Interviewer: A tyrosine sits on a helix of our target, a DUF3343 domain-containing protein, beside a phenylalanine and one turn from another tyrosine.

The target sequence is: MNEYVIVFSSSFYTAAYARDRLLQAGINTNLMKTPAQLFGSCGYGITLITNEEGLERIKATLRQNQINWRAIFRLENERGILRYQAV

The starting minibinder, 79 residues long, is: ESFSDKIERLIEKIENSKFGGDEDFKHLARFLKESKNDPERLSRFLRLEEEFFDDEDGDDEKYKFFKDINKKLKDALKQ

Predicted structure:
């Protein structure tokens, strides 16, 4: 189980639409702002804790709804320092 | 004028605007098409937007267009 952040755009609406579509598919996520300091560019995204199979289901659901994402990050713990690593 | 008619006019406004090819506005238009007969779903979506939207987004033209659309959606939902 890992924490993932899926980053969409500088606008709230794509992230909110993605959350709505995923919820209808039975996948609960949380909206969040994605500051450039942590994610390389400012934007909006969704976050959840899941496994790799769950992430692949999310990607499939987003593709089925014609939703493109900009990046996906995994939260890493490197010697007690929390960082988001692009995956 | 019915709620659905108001939403259909907003969809047309978005699609005919200079932002009609923009991915964010395409997703908004699709959500509106899916929600035009379900005002409670649209209301729930807008409440989430209010929790996350703030003045940090600035004054750009795309943001101002989002604000205009949101105001019209909120007005339609008050009926």
């Amino acid at each position: 189980m890992n924490e993932y952040v899926i980053v969409f755009s500088s606008s709230f609406y794509t992230a909110a639409y993605a959350r709505d579509r995923l919820l209808q598919a039975g996948i609960n996520t949380n909206l969040m702002k994605t500051p450039a300091q942590l994610f390389g560019s400012c934007g909006y995204g969704i976050t959840l804790i899941t496994n790799e199979e769950g992430l692949e289901r999310i990607k499939a659901t987003l593709r089925q709804n014609q939703i493109n994402w900009r990046a996906i990050f995994r939260l890493e713990n490197e010697r007690g320092i929390l960082r988001y690593q692009a995956v | 004028e019915s709620f659905s008619d108001k939403i259909e006019r907003l969809i047309e406004k978005i699609e005919n605007s200079k932002f009609g090819g923009d991915e964010d506005f395409k997703h908004l238009a699709r959500f509106l098409k899916e929600s035009k007969n379900d005002p409670e779903r649209l209301s729930r979506f807008l409440r989430l937007e209010e929790e996350f939207f703030d003045d940090e987004d600035g004054d750009d033209e795309k943001y101002k267009f989002f604000k205009d659309i949101n105001k019209k959606l909120k007005d339609a939902l008050k009926q």

How are edits judged?

Designer: Structures and outcomes alike come from computational prediction, not measurement. Each step edits the template, the best design so far. The starting binder has no reliably predicted position on the target.

Interviewer: Do R41M and F45W, in the binder's third helix, leave affinity intact?

Designer: Yes, predicted affinity is about the same, so the template stays. Trp45 rests against target Tyr13 and Ala16, while Met41 finds no consistent partner.

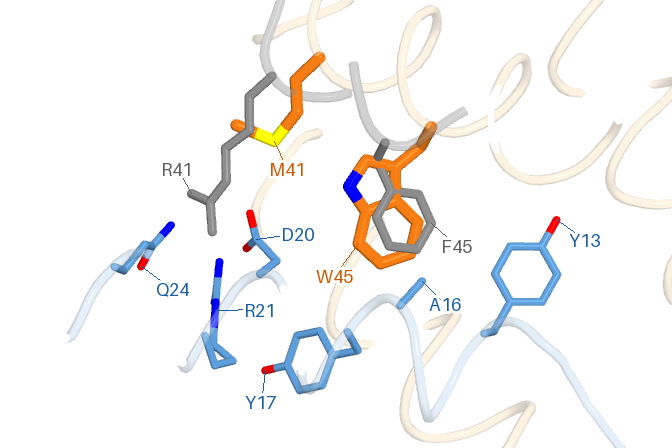
F45W and R41M near target Tyr13, Ala16 and Asp20, with old side chains gray, new ones orange and target residues blue. Here and below, any dashes link polar atoms that lie close in one sampled model; the text goes by what most predictions agree on, which may be fewer bonds.

Interviewer: Classify F53V, F66L and N70V together: enhancing, neutral or detrimental?

Designer: Enhancing, by prediction, and this becomes the template. The binder's loop residue Val53 meets target Phe12. In its fourth helix, Leu66 lies against target Tyr13, which Val70 grazes. Aliphatic side chains plausibly suit these rings, but no single edit can take the credit.

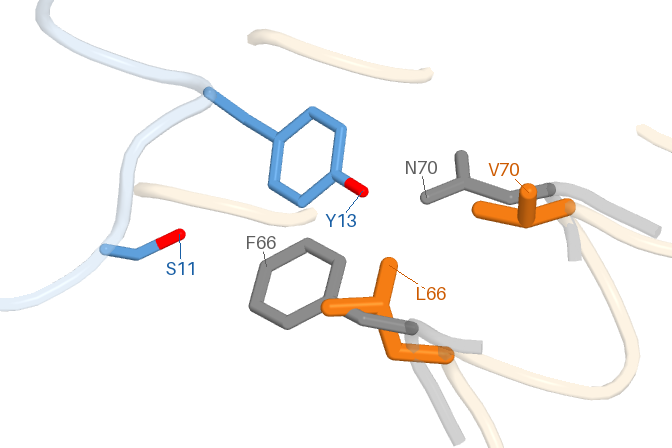
F66L and N70V with target Ser11 and Tyr13.

Interviewer: How does binding shift, if at all, with H27F in the second helix?

Designer: It doesn't shift in the prediction, and the template stays. Either ring contacts target Thr14, Tyr17 and Ile67. Binder Glu34 gains packing against target Tyr17, while binder Arg30 loses its hydrogen bond to target Gln66.

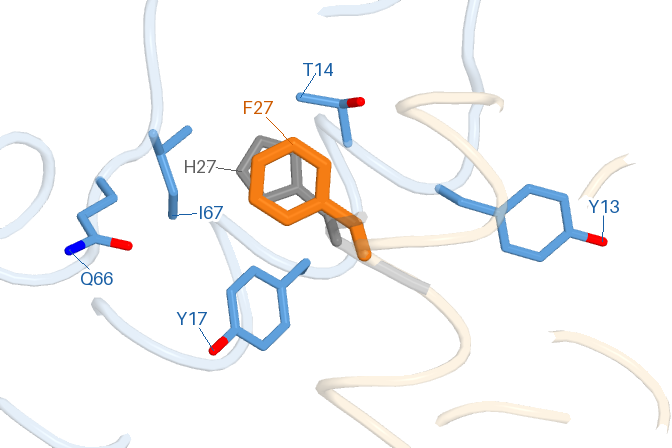
H27F with target Thr14, Tyr17, Gln66 and Ile67.

Interviewer: Say whether combining D24F, E49S and V53A raises binding.

Designer: It doesn't; predicted binding falls sharply. In the template, Asp24 hydrogen-bonds to target Ser9, Ser11 and Thr14, Glu49 hydrogen-bonds to target Tyr13, and both Glu49 and Val53 touch target Phe12. The variant cannot be placed reliably, perhaps because it gives up polar bonds and packing together.

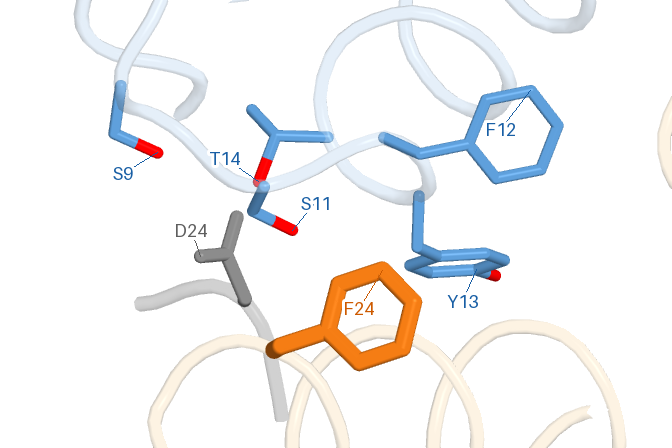
D24F with target Ser9, Ser11 and Thr14.

Interviewer: If L28Q were the only difference from the template, would binding remain the same?

Designer: No, it is expected to decrease. Leu28, in the binder's second helix, only brushes target Tyr13, yet with glutamine the docking becomes uncertain. So light a contact hardly explains the loss; leucine may also support the binder's fold.

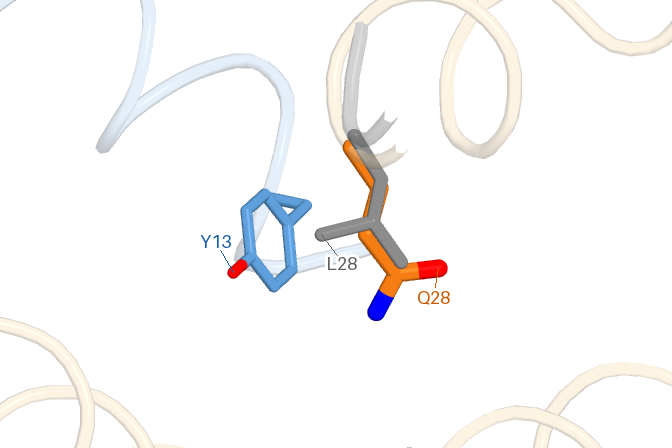
L28Q with target Tyr13.

Interviewer: Do H27M and E34A improve binding?

Designer: No, they are roughly neutral in the prediction, and neither is kept. Met27 covers target Thr14 and Tyr17 as histidine does, trading Ile67 for Tyr13. Ala34 loses glutamate's hydrogen bond to target Tyr17 and salt bridge to Arg21, but also removes a like charge near target Asp20. That relief and small gains elsewhere may offset the losses.

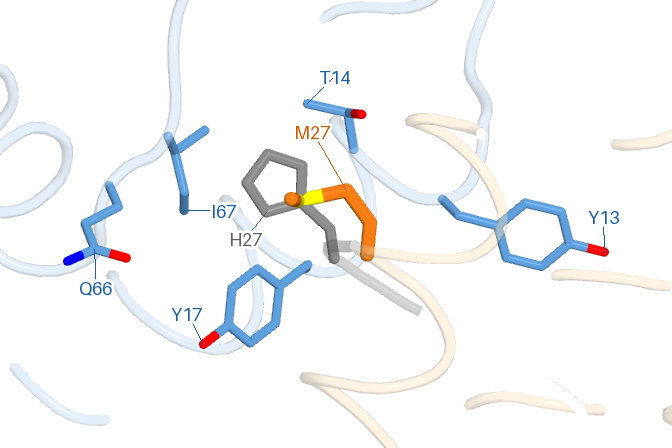
H27M with target Tyr13, Thr14 and Tyr17.

Interviewer: Does R30H leave affinity intact?

Designer: No, predicted affinity drops. From the binder's second helix, Arg30 lies along target Tyr17 and hydrogen-bonds to Gln66. With histidine there is no dependable binding arrangement, possibly because it is too short for the job.

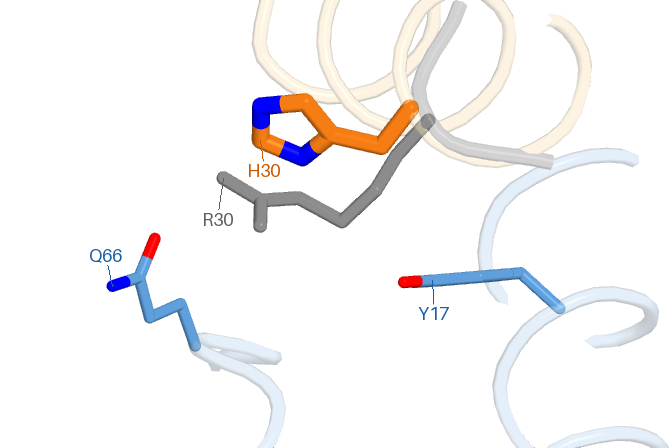
R30H with target Tyr17 and Gln66.

Interviewer: Is E23T enhancing, neutral or detrimental?

Designer: Neutral, as computed, so the template stays. Binder Glu23 only skims target Thr14, Gln66 and Asn68, and threonine skims just Thr14, so there seems little to lose here.

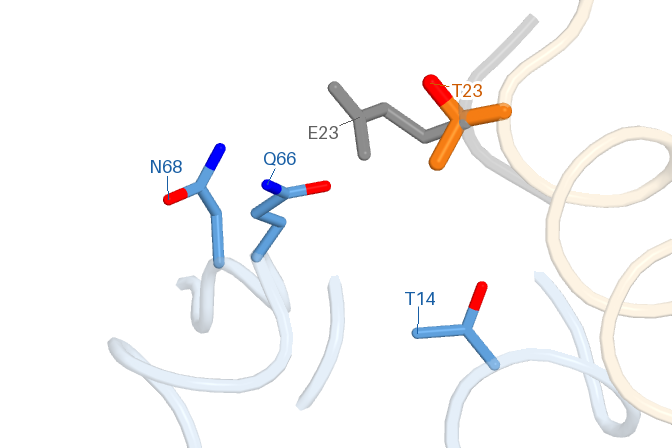
E23T with target Thr14, Gln66 and Asn68.

Interviewer: Can you tell me how binding shifts with R30V, F52Y and L66W?

Designer: It shifts downward in the prediction. The template has Arg30 on target Tyr17 and Gln66, Phe52 on target Phe12 and Leu31, and Leu66 on target Tyr13. The variant has no trustworthy placement, and this step cannot separate the effects of the three edits.

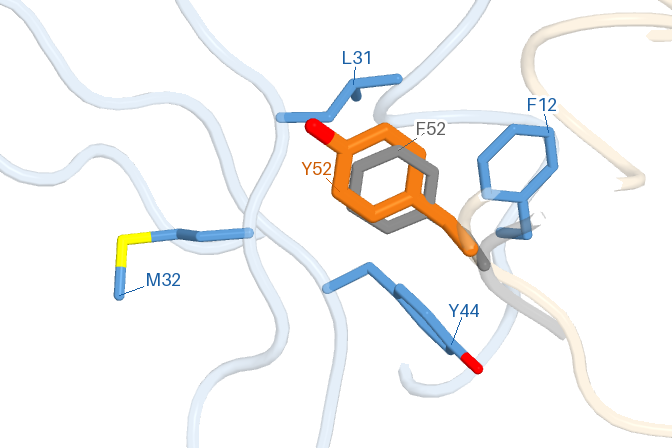
F52Y with target Phe12, Leu31, Met32 and Tyr44.

Interviewer: Say whether F31L with S35I, both in the second helix, raises binding.

Designer: It does, by a large predicted margin, and both enter the template. Binder Leu31 keeps phenylalanine's contacts with target Tyr17 and Asp20, and Ile35 just reaches Asp20, where serine has no stable contact. Binder Leu28 and Glu34 settle against target Tyr13 and Arg21 respectively, though a contact with target Ile67 and a hydrogen bond to Tyr17 disappear. The helix may seat better, through either edit or both.

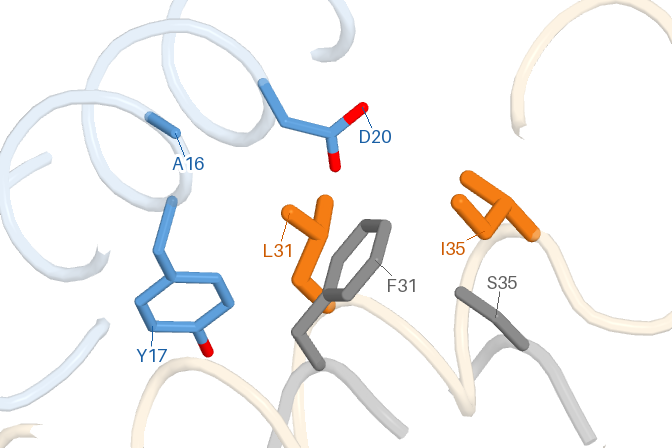
F31L and S35I with target Ala16, Tyr17 and Asp20.

Interviewer: With R30K as the only difference, would binding remain the same?

Designer: Yes, it is predicted to, and the template keeps arginine. Both side chains lie against target Tyr17. Given the histidine result, a long, positively charged side chain seems to suit this spot.

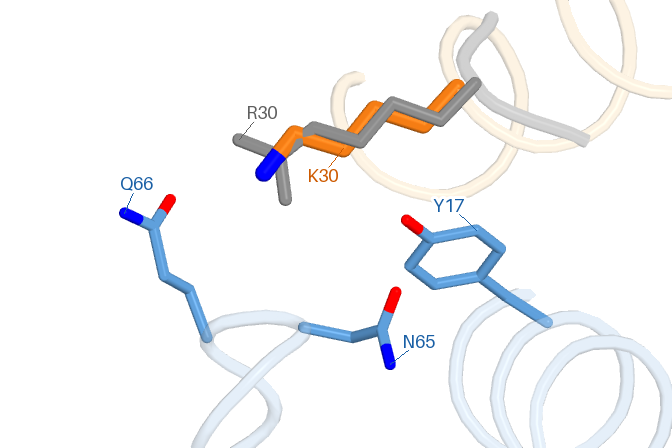
R30K with target Tyr17, Asn65 and Gln66.

Interviewer: Does L66W alone improve binding?

Designer: No, it makes predicted binding far worse. Tryptophan still contacts target Tyr13, and binder Asp24 and Phe25 now do too. But binder Phe45 and Glu49 lose their packing on that ring, and Glu49 its hydrogen bond. The bulky indole probably disrupts the fit around the tyrosine.

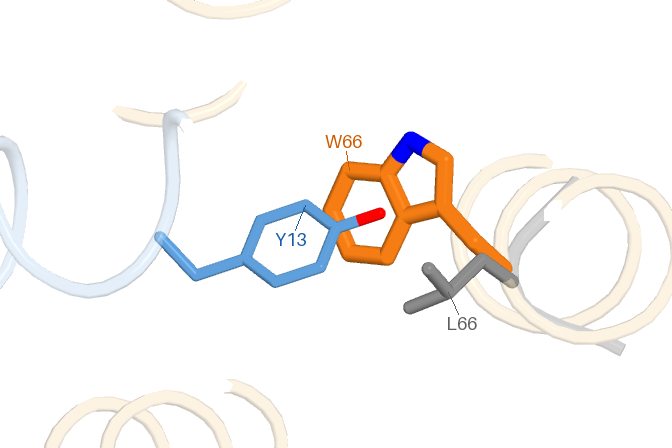
L66W with target Tyr13.

Interviewer: Do L31F, L48E and F52E leave affinity intact?

Designer: No, computed affinity drops steeply. Binder Leu31 touches target Tyr17 and Asp20 in the template. In the binder's third helix, Leu48 meets the target's own Leu31, while Phe52 covers target Phe12, Leu31, Met32 and Tyr44. The variant finds no convincing position. Burying carboxylates on that greasy patch is likely costly, though the reversal at binder position 31 may contribute.

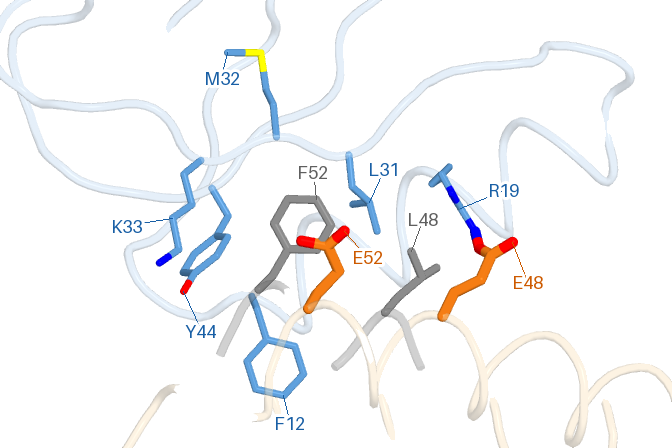
F52E and L48E with target Phe12, Leu31, Met32 and Tyr44.

Interviewer: How would you classify R44T, in the third helix?

Designer: Enhancing, by prediction, and it joins the template. Binder Arg44 has no lasting target contact, and threonine only grazes target Arg19. Removing a positive charge near that arginine might help, but the contacts don't establish why.

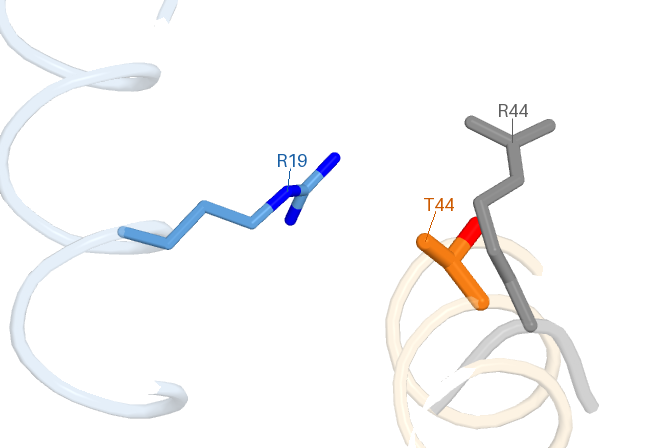
R44T with target Arg19.

Interviewer: How does binding shift, if at all, with D24F, E34D and R41G?

Designer: It shifts far downward in the prediction. The template's Asp24 hydrogen-bonds to target Ser9, Ser11 and Thr14, while its Glu34 and Arg41 form salt bridges with target Arg21 and Asp20 respectively. The variant's placement is unresolved. Both steps containing D24F fare very poorly, but neither isolates it.

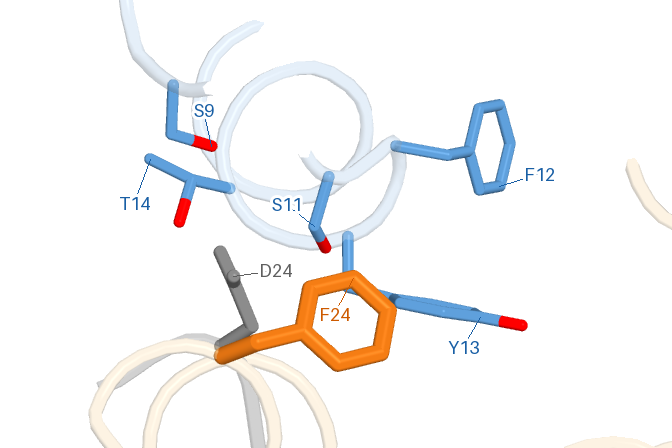
D24F, with the variant laid onto the earlier design's pose, near target Ser9, Ser11 and Thr14.

Interviewer: Say whether H27F raises binding on the present template.

Designer: It does, greatly, in the prediction, and it is kept. Phe27 loses histidine's hydrogen bond to target Thr14, retains packing on Thr14 and Tyr17, and adds Tyr13. Binder Glu23 takes over from Asp24 in bonding to target Ser9 and Thr14 and lying against Ser11. The same edit is neutral before F31L, S35I and R44T arrive, so its value apparently depends on its surroundings.

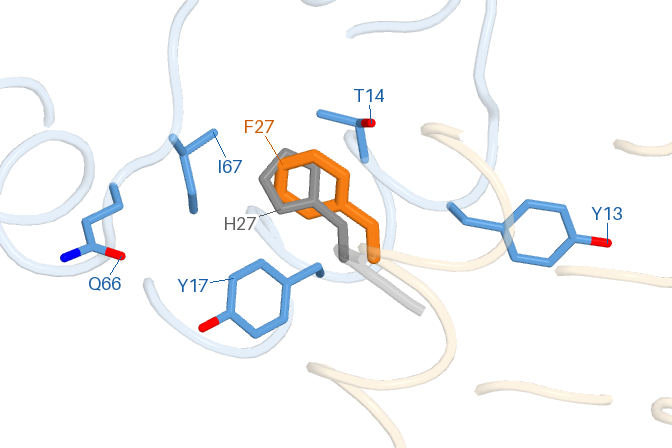
H27F with target Tyr13, Thr14 and Tyr17.

Interviewer: Which design is best overall?

Designer: This template, carrying H27F, F31L, S35I, R44T, F53V, F66L and N70V. It has a confidently modelled interface and is predicted to bind far better than the start.

Its sequence is: ESFSDKIERLIEKIENSKFGGDEDFKFLARLLKEIKNDPERLSTFLRLEEEFVDDEDGDDEKYKFLKDIVKKLKDALKQ

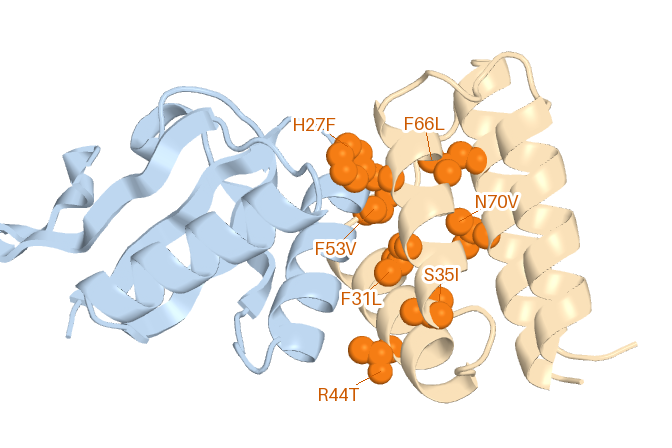
The final complex, with the target pale blue, the binder pale orange and side chains that differ from the start as orange spheres.

Interviewer: What does this target want from a binder?

Designer: The predictions favor a close hydrophobic fit around target Tyr13, supplied by binder Phe27, Leu28, Phe45 and Leu66, with a hydrogen bond from Glu49. Target Tyr17 takes binder Phe27, Leu31 and a long cationic side chain at position 30. The patch around target Phe12 and Leu31 takes the binder's nonpolar Leu48, Phe52 and Val53.

Around these, binder Glu23 and Asp24 hydrogen-bond to target Ser9, Ser11 and Thr14. Binder Glu34, Arg41 and Asp54 pair with target Arg21, Asp20 and Lys33 respectively, though no step shows that any one bridge is essential.

In the binder, the predictions disfavor tryptophan at 66, glutamine at 28 and histidine at 30. Less certainly, because those edits come in groups, they also argue against phenylalanine at 24 and acidic side chains at 48 and 52.